Target, a BON domain-containing protein from a Planctomycetaceae bacterium: MDAPQILTPQAPAPQILTEAVMLAARQDDAEQLQRKISNQTSGRIRDLRVEKIDEYLVISGRTSTYYVKQLASQIAMEELTNCELQNTIEVM

Starting design, a 94-residue minibinder: SEESERERRLRKLALMLRVLEELANQAEEWLKENDPEVASELEEKVDKFLEKVIHIDLADDEEWKEVRKEFFKIMRFIFDVLAEAEAARRRRRR

Structure prediction before any mutation:
């Protein structure tokens, strides 16, 4: 993946703006869920990351208890919209 | 447009590759200790996928569909390995 930064010479400004807004909205949803999980687990998940890839919602990070990992799943399930949750948080 | 679709798919691909790298590394770490032959098989699967991805035409719908199918097949295998790894850790922590 060494392609140059995305150039925008092809699309008119309104089309590019619309696509950027839709892309930002998708990322914003995952960021909002990530913040919600972090807040409701009291920051007990190190390196917490929430990513949405098509029909998967992938949660990763590290924590010391299965309780916190399960709580993260419960919080994410409140936000699911046609996604399969994959909680890959590592309990160490 | 074709260029807009290529740009959108490139962004999705970048996300897919980042997640794949992180989770494959975790799965391989556990597999190296618990089933080294399968660790080598996973590494080979990931390498072959990456080699294919650098040659695809992101604007071609059929090639993109194939890349997605292969990505999720590898990801499903990784998720299964990570679930087994967790189950093994739970038994040892008791």
């Amino acid at each position: 993946m060494d392609a140059p930064q995305i150039l925008t010479p092809q699309a008119p400004a309104p089309q590019i703006l619309t696509e950027a807004v839709m892309l930002a909205a998708r990322q914003d949803d995952a960021e909002q869920l990530q913040r919600k999980i972090s807040n409701q687990t009291s920051g007990r998940i190190r390196d917490l990351r929430v990513e949405k890839i098509d029909e998967y919602l992938v949660i990763s990070g590290r924590t010391s208890t299965y309780y916190v990992k399960q709580l993260a799943s419960q919080i994410a399930m409140e936000e699911l919209t046609n996604c399969e949750l994959q909680n890959t948080i590592e309990v160490m | 447009s074709e260029e807009s679709e290529r740009e959108r798919r490139l962004r999705k691909l970048a996300l897919m590759l980042r997640v794949l790298e992180e989770l494959a590394n975790q799965a391989e770490e556990w597999l190296k200790e618990n089933d080294p032959e399968v660790a080598s098989e996973l590494e080979e699967k990931v390498d072959k996928f990456l080699e294919k991805v650098i040659h695809i035409d992101l604007a071609d719908d059929e090639e993109w569909k194939e890349v997605r199918k292969e990505f999720f097949k590898i990801m499903r295998f990784i998720f299964d390995v990570l679930a087994e790894a967790e189950a093994a850790r739970r038994r040892r922590r008791r």

The binder lays helices 1 and 3 against the target's strands and neighbouring loops. Its L15, V19, F71 and F72 gather around target I53, while its L23, F79 and L82 meet target T88. Salt bridges surround these nonpolar contacts, joining binder K12 and R68 to target D54, binder R18 to target E51, binder R76 to target E84, binder E86 to target K69 and binder R89 to target E90.

All structures here are computed predictions, and every outcome comes from evaluating the modelled interface, with nothing measured. Substitutions are always in the binder, and each mutant is built from and compared with the reference, the best design so far.

## Mutant 1: R93Y

R93Y leaves predicted affinity about level. Near the end of helix 3, the arginine hydrogen-bonds to the backbone of target S64 and M92, whereas the tyrosine only grazes target Y66. Those hydrogen bonds appear dispensable, and the starting design remains the reference.

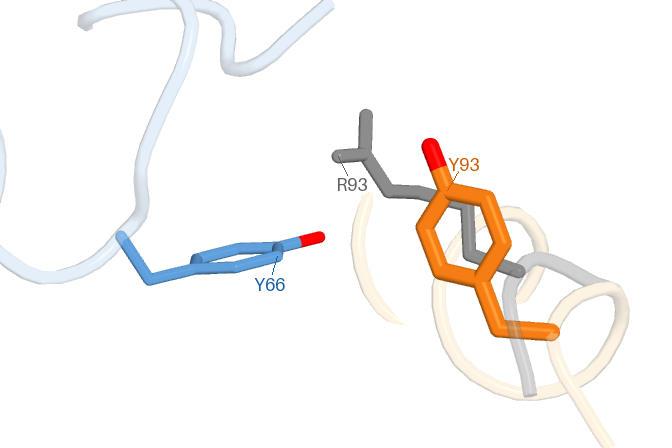
R93Y near target Y66, with the old side chain in gray, the new one in orange and target residues in blue. Here and below, any dashes link polar atoms that lie close in one sampled model; a bond that most other predictions lack is treated as absent in the text.

## Mutant 2: E86R

With E86R, predicted affinity falls. The helix 3 glutamate lies against target Y66 and K69 and forms a salt bridge with the lysine. The mutant cannot be placed reliably, so its contacts are unknown, but a positive charge facing K69 is a plausible cause. It is dropped.

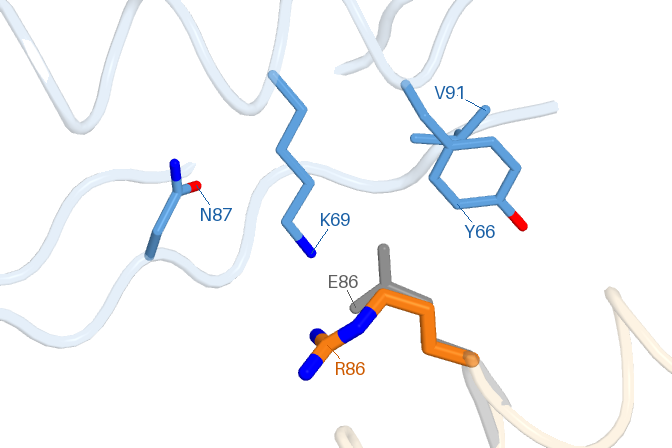
E86R overlaid on the earlier pose, beside target Y66, K69 and V91.

## Mutant 3: E86Q

E86Q is about as likely to bind as the reference, by the model. The glutamine gives up the salt bridge to target K69 and hydrogen-bonds to target Y66 and the backbone of V91. The binder shifts, and helix 1 gains contacts with target I16 and E19. A neutral polar residue seems acceptable here, but E86 stays.

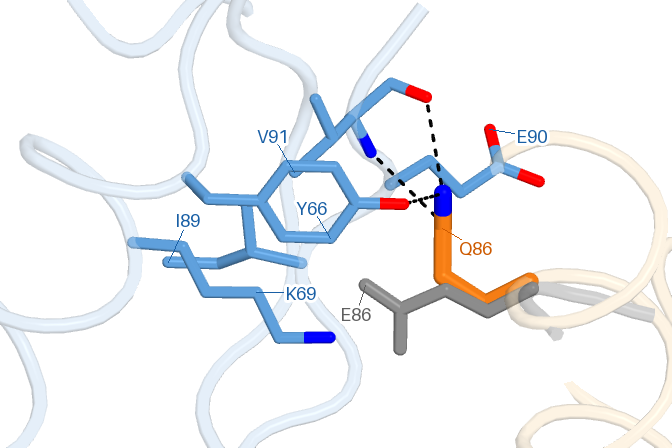
E86Q with target Y66, K69 and V91.

## Mutant 4: E29R

Predicted affinity rises with E29R. The helix 1 glutamate has no lasting contact, while the arginine forms a salt bridge with target E90. The pose shifts, and binder Q26 now rests against E90 and hydrogen-bonds to the backbone of target T88. Replacing an acid with a base near this acidic loop residue probably helps seat the helix. This mutant becomes the reference.

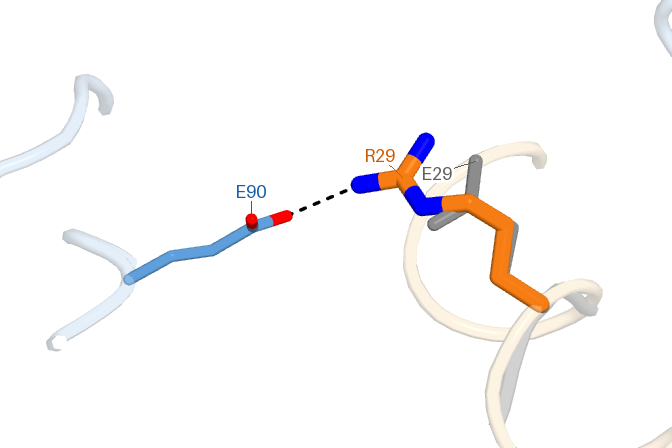
E29R beside target E90.

## Mutant 5: L42Y and F79W

Together, L42Y and F79W make binding less likely, by the model. Position 42, on helix 2, has no steady contact with either side chain. The tryptophan on helix 3 keeps the phenylalanine's contacts with target Y56 and Q86, but binder Q26 and L82 lose target T88. The larger ring may disturb the fit, though its effect is not isolated. Neither substitution is kept.

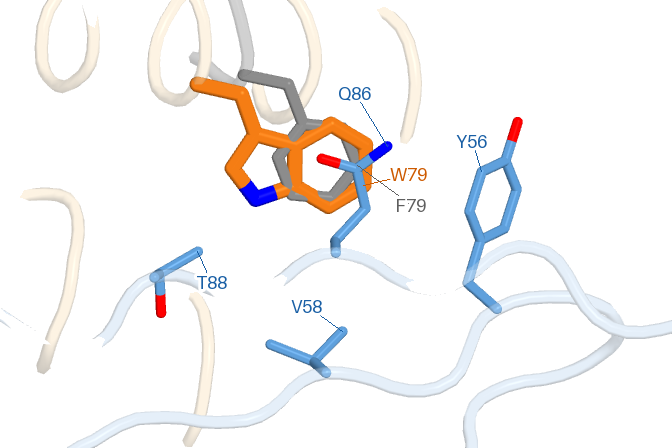
F79W among target Y56, V58, Q86 and T88.

## Mutant 6: K12Y

K12Y brings a large fall in predicted affinity. The helix 1 lysine forms a salt bridge with target D54, which a neutral tyrosine cannot do, and the model finds no dependable placement for the mutant. The charge pair may matter in this particular reference, but there are no new contacts to confirm it. K12 stays.

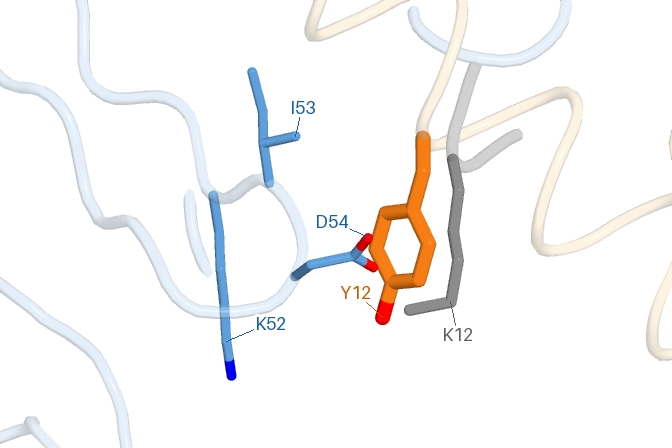
K12Y near target K52, I53 and D54.

## Mutant 7: R18M and E21W

Predicted affinity falls when R18M and E21W are combined on helix 1. The methionine still touches target E51 but cannot reproduce the arginine's salt bridge. The tryptophan loses the glutamate's contact with target L7, and the binder shifts. Either loss could be responsible, and both substitutions are discarded.

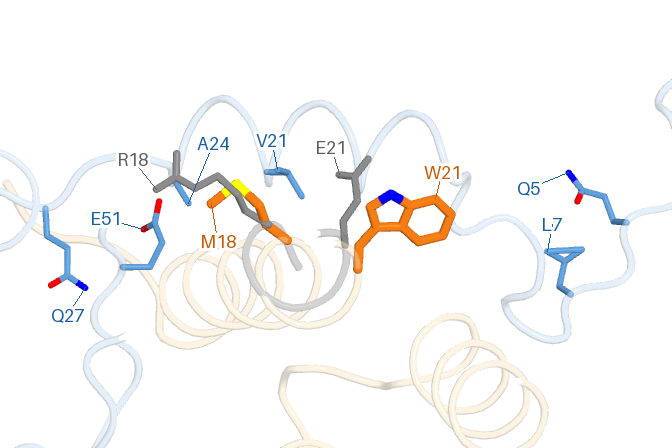
R18M and E21W, with target residues including L7 and E51.

## Mutant 8: R29I

R29I is less likely to bind, by the model. The short, nonpolar isoleucine makes no lasting contact where the arginine pairs with target E90. The pose moves and binder Q26 loses its hydrogen bond to the backbone of target T88. These losses together probably loosen this end of helix 1, so R29 is retained.

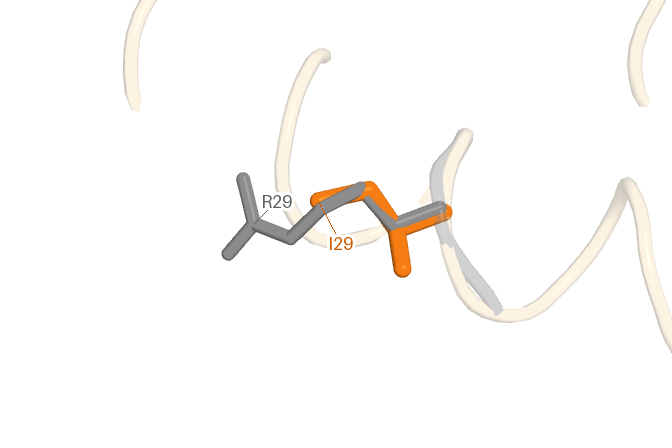
R29I, with no target residue close enough to be drawn.

## Mutant 9: V19A

V19A lowers predicted affinity. The helix 1 valine nestles against target E51, I53 and V58, while the alanine scarcely reaches the first two. Binder L15 and F72 also lose target I53, suggesting that the valine's branched bulk supports the surrounding nonpolar cluster. The reference is unchanged.

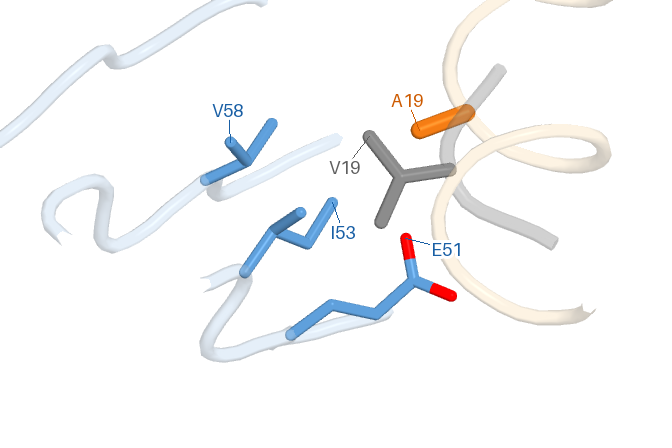
V19A facing target E51, I53 and V58.

## Mutant 10: F72H and R90L

With F72H and R90L, both on helix 3, predicted affinity rises. The phenylalanine lies against target I53, D54 and Y56, while the histidine hydrogen-bonds to target E55 and Y56. A polar ring may suit this acidic loop, although binder R76 gives up its own hydrogen bond to Y56. The leucine keeps the arginine's contact with target Y66 and removes a positive charge from the region of target K69. The gain cannot be assigned to either alone, and both enter the reference.

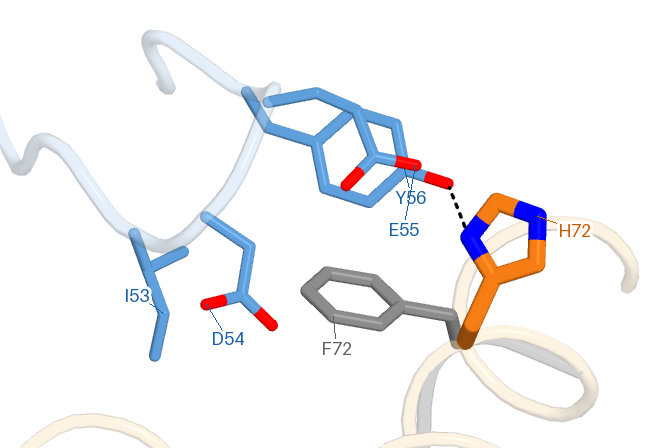
F72H beside target I53, D54, E55 and Y56.

## Mutant 11: L10Y and F79S

The combination of L10Y and F79S is far less likely to bind, by the model. In the reference, L10 on helix 1 touches target E19, A20 and L23, and F79 covers target Y56 and Q86. The mutant has no reliable pose. Tyrosine might crowd the first site, or serine might leave the second unfilled. Neither is carried forward.

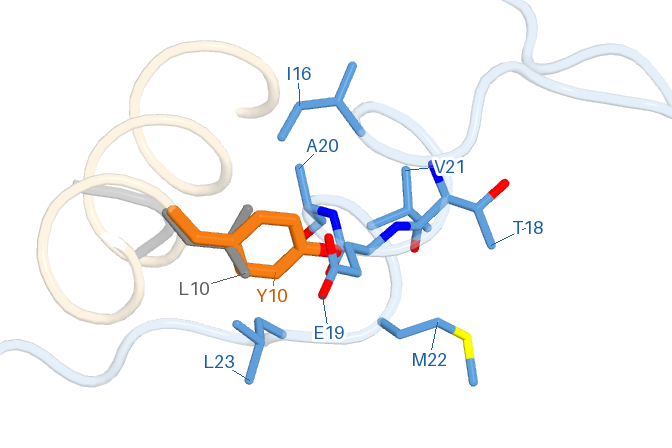
L10Y overlaid on the earlier pose, near target E19, A20 and L23.

## Mutant 12: E22R

E22R raises predicted affinity. The helix 1 glutamate only brushes target S60. The arginine forms a salt bridge with target E51, hydrogen-bonds to S60 and lies along target R49, which binder R18 no longer touches. Its reach and charge seem well matched to these polar strand residues despite the like charge of R49. This mutant is the new reference.

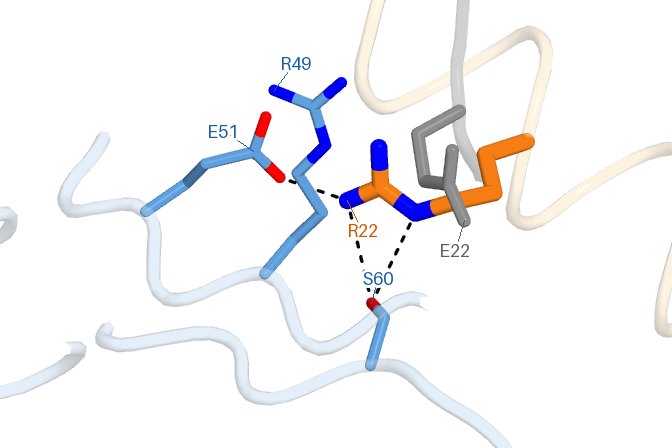
E22R against target R49, E51 and S60.

## Mutant 13: Q26R and F79W

Predicted affinity falls steeply with Q26R and F79W. The helix 1 arginine keeps the glutamine's hydrogen bond to the backbone of target T88 and adds a salt bridge to target E90, but binder R29 loses its own. The tryptophan retains target Y56 and Q86 and loses T88. Competing arginines or an oversized ring could contribute, though neither is isolated. Both are dropped.

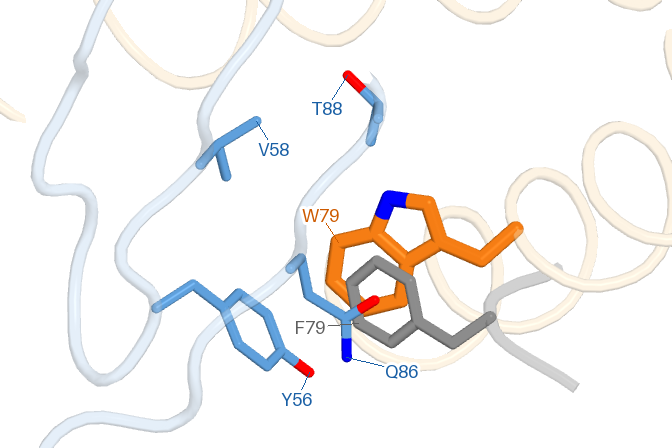
F79W with target Y56, V58, Q86 and T88.

## Mutant 14: K12Y and M75L

K12Y with M75L leaves predicted affinity essentially unchanged. In this reference K12 merely skims target I53 and has no salt bridge to lose. The tyrosine rests on I53 and hydrogen-bonds to target D54, while the helix 3 leucine preserves the methionine's contact with target Y56. The contrast with mutant 6 suggests that the effect of K12Y depends on the surrounding design, possibly including M75L. The reference stands.

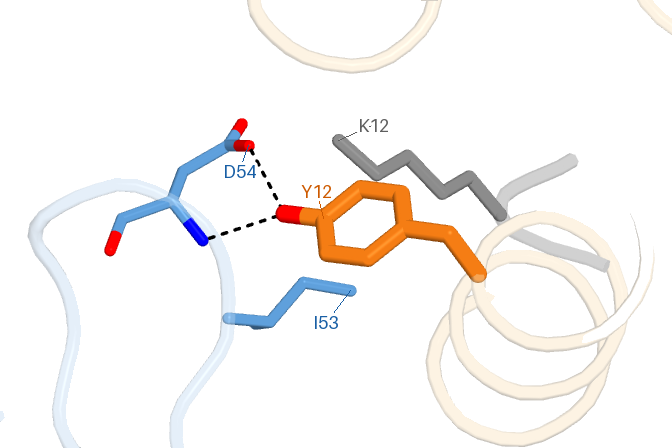
K12Y beside target I53 and D54.

## Mutant 15: L82S

By the model, L82S makes binding less likely. The helix 3 leucine sits against target T88, which the small, polar serine hardly reaches. Binder R89 also loses a hydrogen bond to the backbone of target V91. Nonpolar bulk over T88 probably steadies this part of the helix, and L82 stays.

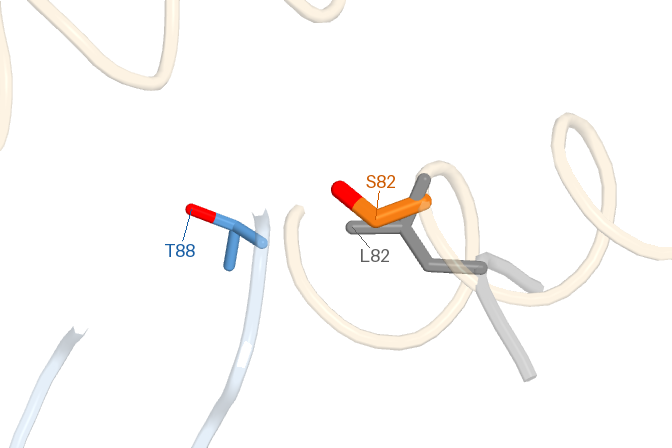
L82S facing target T88.

## Mutant 16: R29H and E86D

Predicted affinity holds steady with R29H and E86D. The histidine loses the arginine's salt bridge to target E90. The shorter aspartate keeps its bridge to target K69 but no longer touches target Y66. The contacts do not explain why these losses are tolerated, though the E90 bridge evidently is not essential here. Neither substitution is adopted.

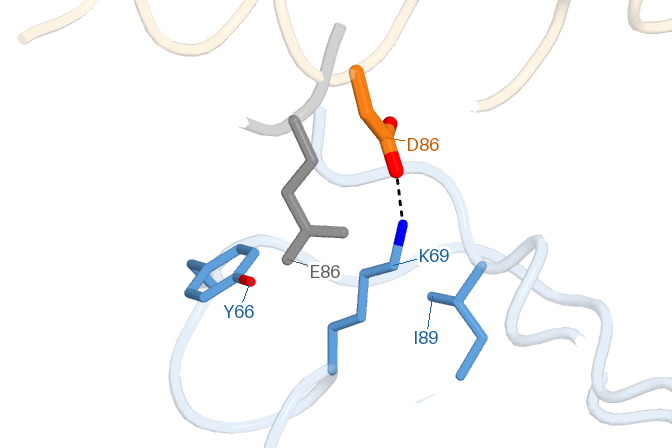
E86D near target Y66 and K69.

## Mutant 17: M16A

M16A is about as likely to bind as the reference, by the model. Methionine and alanine both touch target I53 from helix 1, so the longer side chain appears to add little. M16 is retained.

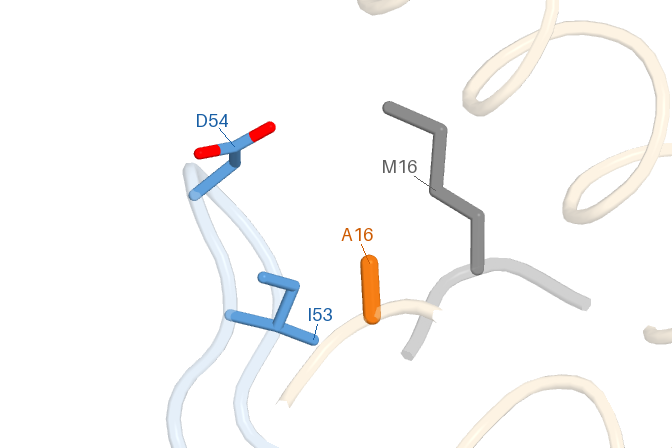
M16A beside target I53 and D54.

## Mutant 18: R68K

R68K makes no appreciable difference to predicted affinity. The helix 3 arginine forms a salt bridge with target D54, while the lysine keeps the charge but makes only glancing contact. This bridge seems to contribute little, and the reference keeps R68.

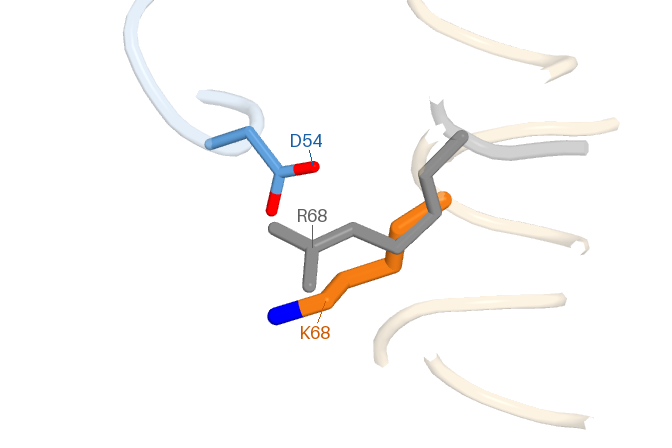
R68K near target D54.

## The final design

The best design is mutant 12, which carries E22R, E29R, F72H and R90L. It is far more likely to bind than the starting design, by the model, and its interface is predicted with confidence.

Final sequence: SEESERERRLRKLALMLRVLERLANQAERWLKENDPEVASELEEKVDKFLEKVIHIDLADDEEWKEVRKEFHKIMRFIFDVLAEAEAARLRRRR

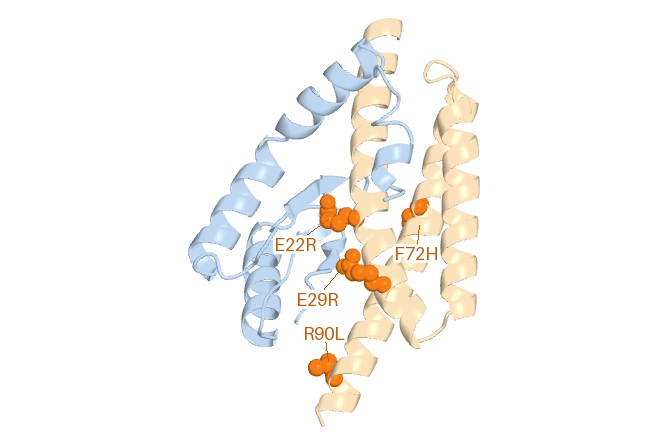
The whole final complex, with the target in pale blue, the binder in pale orange and side chains that differ from the start as orange spheres.

## What this target wants

The predictions favor nonpolar side chains over the target's strands. Binder V19, in the cluster around target E51 and I53, and binder L82, over target T88, each lose predicted affinity when made smaller, whereas position 16 tolerates alanine. Phenylalanine is the best-supported choice at binder position 79, across target Y56, Q86 and T88. Every mutant with tryptophan or serine there fares worse, although each also carries another substitution.

Around this core, the predictions favor arginine at binder positions 22 and 29, facing target E51 and E90, where the starting glutamates make little contact. Binder H72, hydrogen-bonding to target E55 and Y56, and binder L90, against target Y66, are favored as a pair. Binder position 86 accepts an acid or glutamine, but arginine is to be avoided there, probably because of target K69.

Extra contacts do not guarantee a predicted gain. The mutant that adds an arginine at binder position 26 only trades one bridge to target E90 for another, and tyrosine at binder position 12 is neutral at best. The polar contacts of binder R68 and R93 can be given up at little predicted cost, leaving those positions freer to vary.